The starting design is a nanobody that sits with all three CDR loops against strands and loops of the CBM6 domain of endo-1,4-beta-xylanase Z from Acetivibrio thermocellus.

Target: TRIEAEDYDGINSSSIEIIGVPPEGGRGIGYITSGDYLVYKSIDFGNGATSFKAKVANANTSNIELRLNGPNGTLIGTLSVKSTGDWNTYEEQTCSISKVTGINDLYLVFKGPVNIDWFTFG

Starting binder: EVQLVESGGGLVQPGGSLRLSCAASGFDFEFWAMSWVRQAPGKGLEWVATIRPRGLIIDYVDSVKGRFTISRDNAKKSLYLQMNSLRAEDTAVYYCAKAQNGKPGGSIDYRGQGTLVTVSS

Predicted complex (target, then binder):
């Protein structure tokens, strides 16, 4: 199931804002700098999630670390964000993750700029 | 259907002031960073100032710091530039711009028709 990036439960950043994303009326997260993180509490990974997909925009490249239950918690995967050409062009990008079951708090720990609309586990 | 309509330009003496306005429609103005850019006669486009969606973070080109103030009214979908202590080198067509969102200093996606500011004694 799709999780909207702007529906975070916690935030550690002095720069992040909820931003408009295409198509008009969409919302996402931008102004992300390295070291920022967002918290999504009580994510149900079910009987096992092994992939992460996010709708992202980035004129350059960056990394999103996926961690459980703390900003320095268990690292389950890293999305190596590839360029989408500019900051308004969004593409779905995917990475593998360590198998995760049950309810966990998810920390998206950013290692550089990226705009993110939504994400999902599969 | 994005529309940006600038107004408030005119002729002013050095040291004078002008206030530019930009009426925006056709997009969710309150969730987009907005900029003023200008083009002096015979010159390329120069970025002047940017204000982020909530209006709390603002950046200016060095040459206008302390003289110009960018502001926004999200309820009225309007962007403003208060220009004080104007100099001859501020003479330009000024454009309201919808920039790429979510990254400081983003490229312009859309701009209006512009409003001419002439600073001349």
């Amino acid at each position: 199931t799709r999780i909207e990036a702007e529906d975070y439960d916690g935030i550690n950043s002095s720069s992040i804002e909820i931003i408009g994303v295409p198509p008009e009326g969409g919302r996402g997260i931008g102004y992300i700098t390295s070291g920022d993180y967002l918290v999504y509490k009580s994510i149900d990974f079910g009987n096992g999630a092994t992939s992460f997909k996010a709708k992202v925009a980035n004129a350059n490249t960056s990394n999103i670390e996926l961690r459980l239950n703390g900003p320095n918690g268990t690292l389950i995967g890293t999305l190596s964000v590839k360029s989408t050409g500019d900051w308004n062009t969004y593409e779905e990008q995917t990475c593998s993750i360590s198998k995760v079951t049950g309810i966990n708090d998810l920390y998206l720990v950013f290692k550089g700029p990226v705009n993110i609309d939504w994400f999902t586990f599969g | 259907e994005v529309q940006l309509v600038e107004s408030g330009g005119g002729l002013v003496q050095p040291g004078g002031s002008l206030r530019l306005s930009c009426a925006a429609s056709g997009f969710d103005f309150e969730f987009w960073a907005m900029s003023w850019v200008r083009q002096a006669p015979g010159k390329g486009l120069e970025w002047v100032a940017t204000i982020r969606p909530r209006g709390l973070i603002i950046d200016y080109v060095d040459s206008v710091k302390g003289r110009f103030t960018i502001s926004r009214d999200n309820a009225k979908k309007s962007l403003y530039l208060q220009m004080n202590s104007l100099r001859a080198e501020d003479t330009a067509v000024y454009y309201c711009a919808k920039a790429q969102n979510g990254k400081p200093g983003g490229s312009i996606d859309y701009r209006g028709q512009g409003t001419l500011v002439t600073v001349s004694s």

Numbering runs sequentially along each chain, without an antibody scheme. CDR1 lies against target I18 to G20 and R27, CDR2 against E17 and Y31, and CDR3 against Y31, W87 and N88. All structures and binding effects here are computed estimates, not measurements. Each step edits the reference, the best binder so far.

Problem: Are D28->T and W32->A predicted to make the binder bind better? D28 forms a salt bridge with target R27 and a backbone hydrogen bond to E24; W32 rests on target G20 and N88.

Solution: No, predicted binding is far worse. No reliable pose emerges, so new contacts are unknown. Losing a charge pair and a broad aromatic surface together may be too costly.

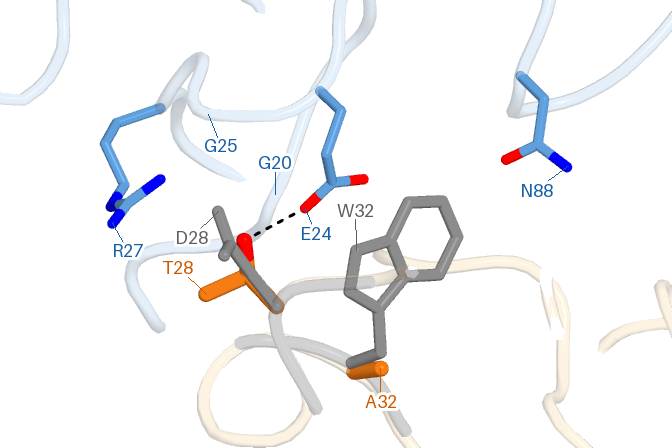
D28->T and W32->A near target G20, E24, R27 and N88, with old side chains gray, new ones orange and target residues blue. Throughout, dashed lines are the polar contacts of just the one model drawn; some don't hold up in repeat predictions, and the text doesn't count them.

Problem: Is the variant with P53->H and Q100->I predicted to bind more weakly or more strongly? P53 touches target Y31; Q100 lies along target D86 to N88, hydrogen bonding to the W87 backbone.

Solution: Far more weakly, by prediction. The binder finds no dependable placement. Isoleucine cannot make glutamine's side-chain hydrogen bond, and replacing proline may reshape CDR2.

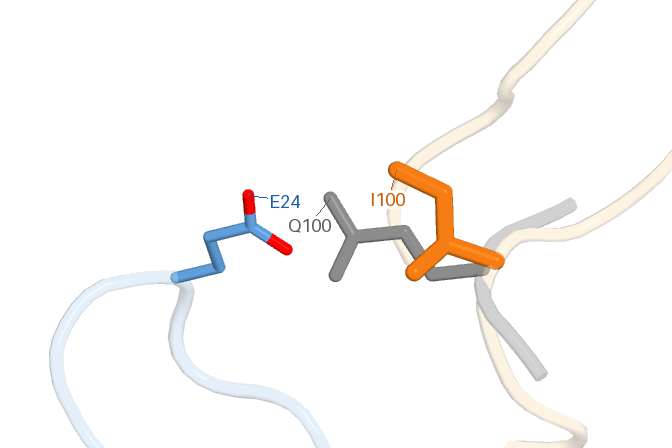
Q100->I with target E24, the old binder overlaid on the new pose.

Problem: What is the expected effect of F31->Q and R52->T? F31 covers target I18, I19 and R27. R52 forms a salt bridge with target E17, bonds to the S15 backbone and touches Y31.

Solution: Little change is expected, and the reference stays. Q31 keeps the backbone bond to target G20 but leaves the isoleucines. T52 and the binder's L56 backbone now hydrogen bond to E17, perhaps offsetting the losses.

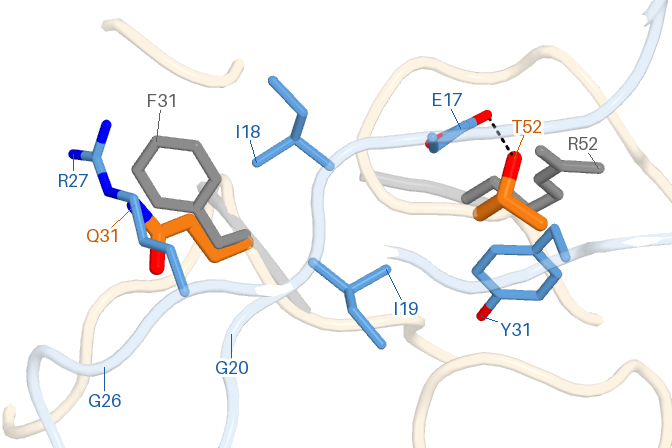
F31->Q and R52->T among target E17 to G20, R27 and Y31.

Problem: Are P104->F and D109->S expected to leave binding intact? P104 leans on target Y31, and D109 hydrogen bonds to target N88.

Solution: Not quite: predicted binding slips slightly. S109 keeps the bond, but F104 only grazes Y31, suggesting that the larger ring fits less snugly than proline.

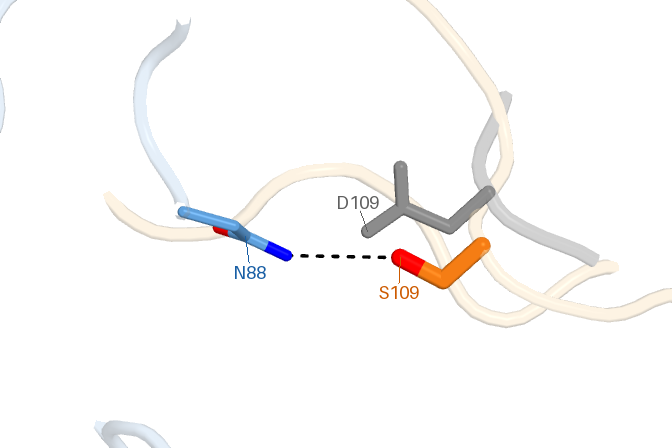
D109->S beside target N88.

Problem: Do A33->I and P104->G improve predicted binding? A33 just brushes target Y31, while P104 sits against it.

Solution: No, modelled binding is worse. I33 gains contact with Y31 as G104 nearly loses it, and binder R54 loses its backbone bond to target E17. Extra bulk may displace CDR2, or glycine may loosen CDR3.

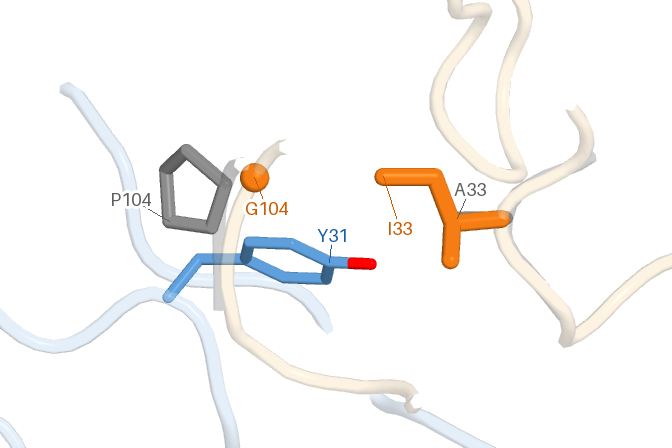
A33->I and P104->G around target Y31.

Problem: Is predicted binding with F31->A and I57->T weaker or stronger than the reference's? F31 covers target I18, I19 and R27; I57 hardly reaches target S14.

Solution: Weaker, the prediction says. A31 retains only the backbone bond to target G20, T57 grazes target E17, and binder R54 lets go of E17. Uncovering the hydrophobic isoleucines plausibly contributes.

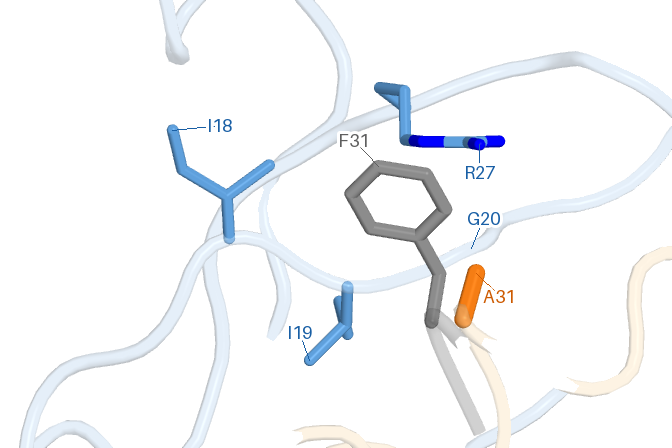
F31->A beside target I18, I19, G20 and R27.

Problem: What are R52->T and G55->L expected to do to binding? R52 pairs with target E17 and contacts S15 and Y31; G55 has no lasting contact.

Solution: They are expected to enhance it, and both enter the reference. T52 hydrogen bonds to E17 and touches Y31, while L55 only skims E17. As in the earlier step with T52, binder L56 settles on S15 and E17, so the shorter side chain may let CDR2 lie closer. Neither edit's contribution is isolated.

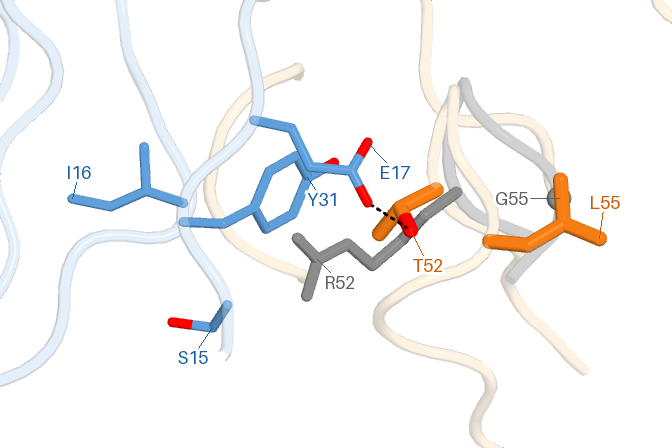
R52->T and G55->L near target S15, I16, E17 and Y31.

Problem: Does modelled binding survive A33->K and R54->Y? A33 brushes target Y31; R54 lies against target E17 and bonds to it through its backbone.

Solution: No, predicted binding is severely impaired. No trustworthy pose remains. Lysine may be too long beside Y31, and tyrosine removes a positive charge near acidic E17.

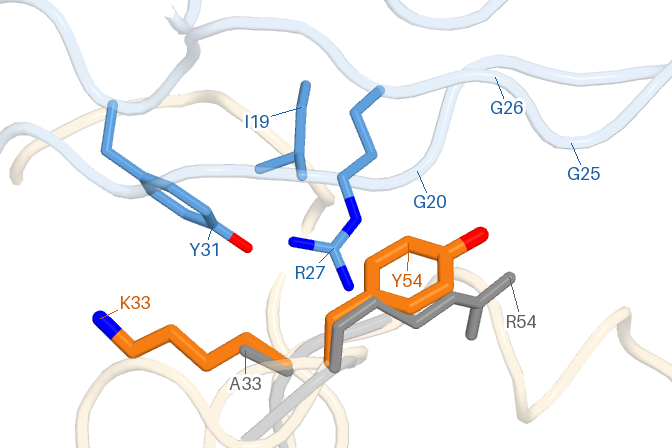
R54->Y and A33->K with target I19, G20, R27 and Y31, the old binder overlaid on the new pose.

Problem: Are D28->N and K103->V expected to help binding? D28 pairs with target R27 but sits near like-charged E24; K103 lies on target W87 and P113.

Solution: No, predicted binding stays about the same, and neither is kept. N28 adds a hydrogen bond to E24, and V103 still touches W87. Relieved repulsion may balance the lost salt bridges, to R27 and between binder K98 and target E24.

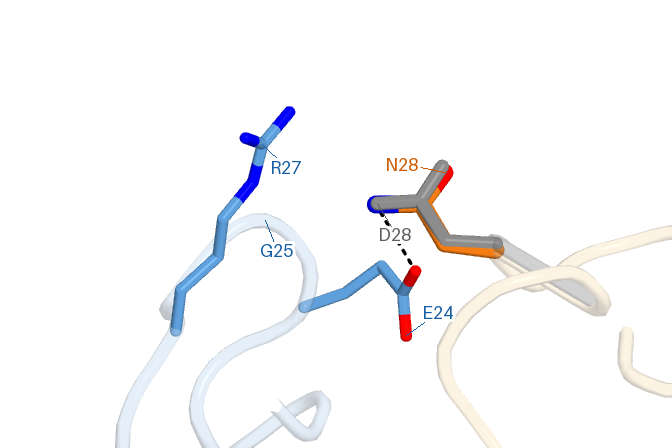
D28->N near target E24, G25 and R27.

Problem: Would D28->K with G102->F weaken or strengthen computed binding? D28 contacts target E24 and R27, and the G102 backbone hydrogen bonds to target Y31.

Solution: Probably neither; the prediction is roughly equal, and the reference stands. K28 keeps only the backbone bond to E24. F102 reaches target W87 and P113, and this nonpolar contact may compensate for hydrogen bonds lost at binder positions 101 and 102.

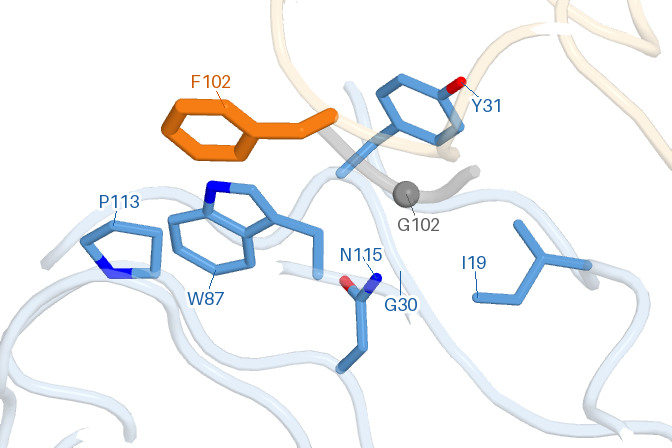
G102->F among target I19, Y31, W87, P113 and N115.

Problem: What effect is expected from F31->Y and L55->R? F31 covers target I18, I19 and R27; L55 skims target E17.

Solution: Binding is expected to improve, and both edits carry forward. Binder Y31 keeps phenylalanine's contacts and R55 still only skims E17, so contacts do not explain the gain. Longer-range attraction between R55 and E17 is one possibility.

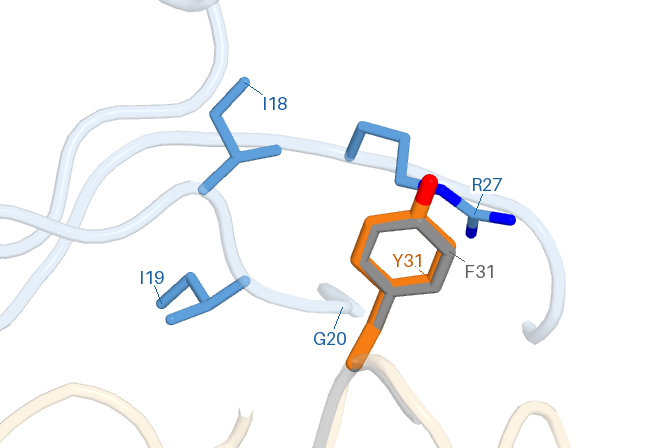
Binder F31->Y beside target I18, I19, G20 and R27.

Problem: Do Q100->A and G102->R leave predicted binding intact? Q100 rests on target W87 and N88; G102 makes backbone bonds to target Y31.

Solution: No, modelled binding falls sharply. A100 only grazes target Y31, R102 moves onto target W87 and P113, and CDR2 contacts thin out. Since a bulky residue at 102 is tolerated in an earlier step, losing glutamine is the likelier cause, though arginine's charge could matter.

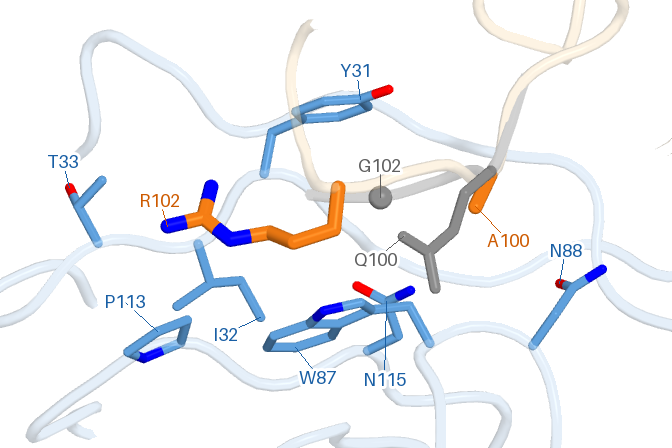
G102->R and Q100->A among target Y31, W87, N88 and P113.

Problem: Do P53->R and I57->L make modelled binding better? Both old residues rest against target Y31.

Solution: No, predicted binding is far worse. R53 trades that contact for a backbone bond to target E17, and L57 scarcely reaches the tyrosine. Compact side chains probably fit better around its ring.

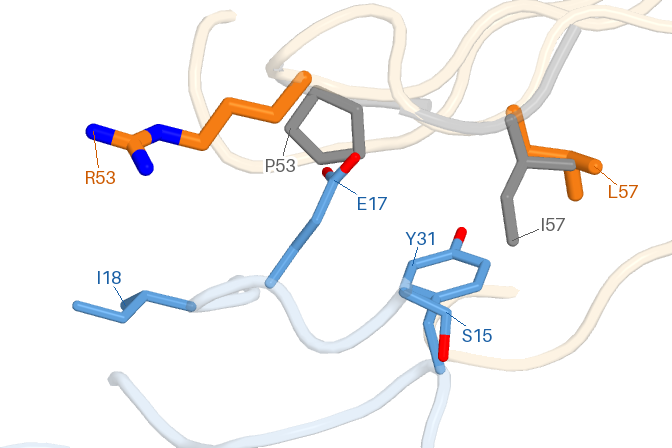
P53->R and I57->L near target S15, E17, I18 and Y31.

Problem: Is the variant with R54->N and P104->W expected to bind more weakly or more strongly? R54 lies along target E17, and P104 against target Y31.

Solution: More weakly, as modelled. N54 keeps only the backbone bond to E17. W104 touches target Y31, but binder I57 no longer does. Lost charge attraction or crowding at the tyrosine could be responsible.

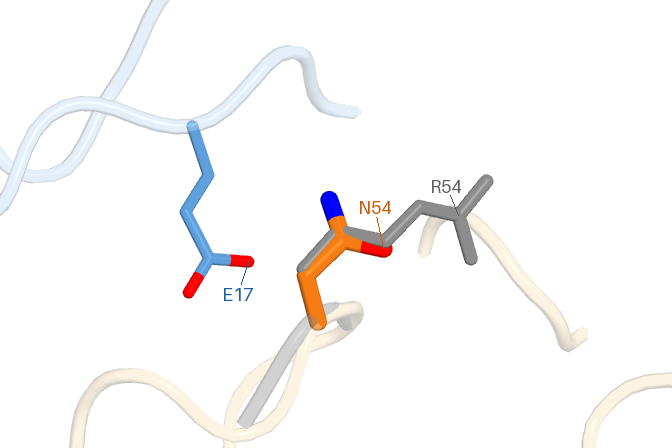
R54->N beside target E17.

Problem: What is the expected effect of A99->E and K103->P? A99 has no lasting contact; K103 lies on target W87 and P113.

Solution: Binding is expected to rise greatly, and this becomes the reference. E99 makes no steady contact, and P103 stays on W87. Binder Q100 regains its bond to the W87 backbone, and W32 and I57 reach target P22 and S15 respectively, although binder N101 and G102 lose hydrogen bonds. Proline may stiffen CDR3 in a useful shape, but the edits cannot be separated.

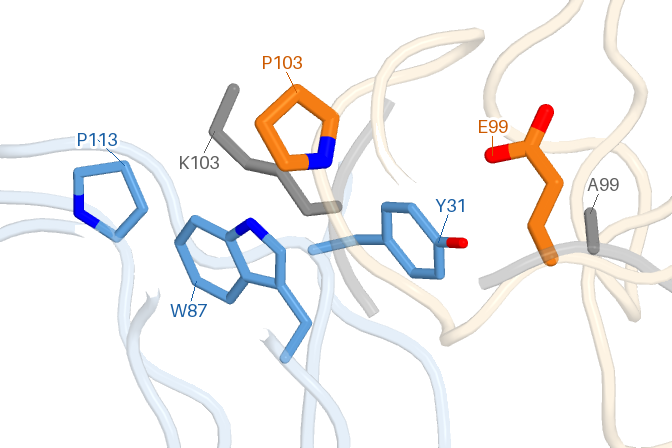
K103->P and A99->E with target Y31, W87 and P113.

Problem: Is computed binding preserved with A33->I and P103->E? A33 brushes target Y31, and P103 rests on target W87.

Solution: No, predicted binding drops steeply. I33 presses on target Y31, and E103 touches W87 and bonds to target N60, yet binder Q100 no longer lies against W87. Crowding at 33 or lost loop stiffness may outweigh the added contacts.

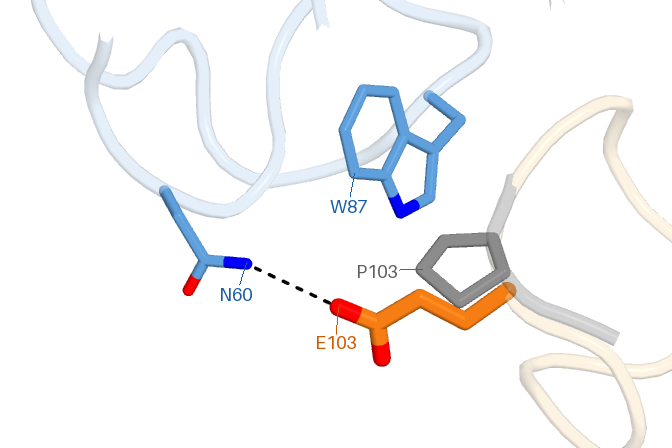
P103->E beside target N60 and W87.

The best design carries F31->Y, R52->T, G55->R, A99->E and K103->P. It has a confidently modelled interface and is predicted to bind far better than the start.

Final binder: EVQLVESGGGLVQPGGSLRLSCAASGFDFEYWAMSWVRQAPGKGLEWVATITPRRLIIDYVDSVKGRFTISRDNAKKSLYLQMNSLRAEDTAVYYCAKEQNGPPGGSIDYRGQGTLVTVSS

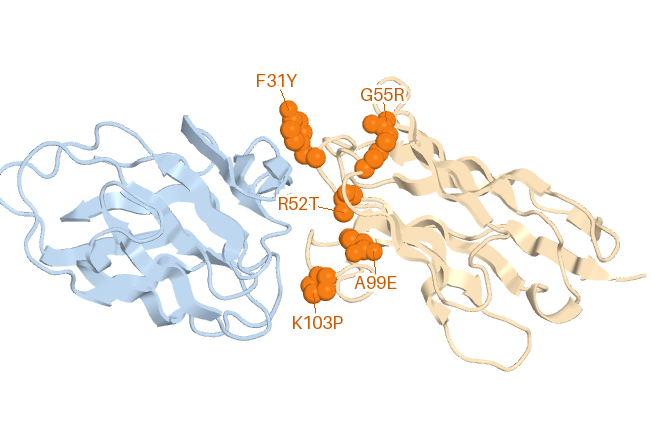
The final complex, target pale blue and binder pale orange, with side chains that differ from the start as orange spheres.

Because the edits come in pairs, preferences at single positions are inferences. In CDR1, the predictions favor an aromatic residue at 31 over target I18, I19 and R27, and tryptophan at 32 against target G20 and N88; position 28 is more forgiving. In CDR2, they favor small, polar T52 and positive R54 and R55 near target E17, with P53 retained and hydrophobic L56 and I57 by target S15. In CDR3, they favor Q100 along target D86 to N88, and P103 on target W87 together with binder E99.

The predictions disfavor variants that enlarge binder A33 or replace W32, P53, R54, Q100 or P104. They also caution against adding bulk around target Y31, where a new contact can come with the loss of others.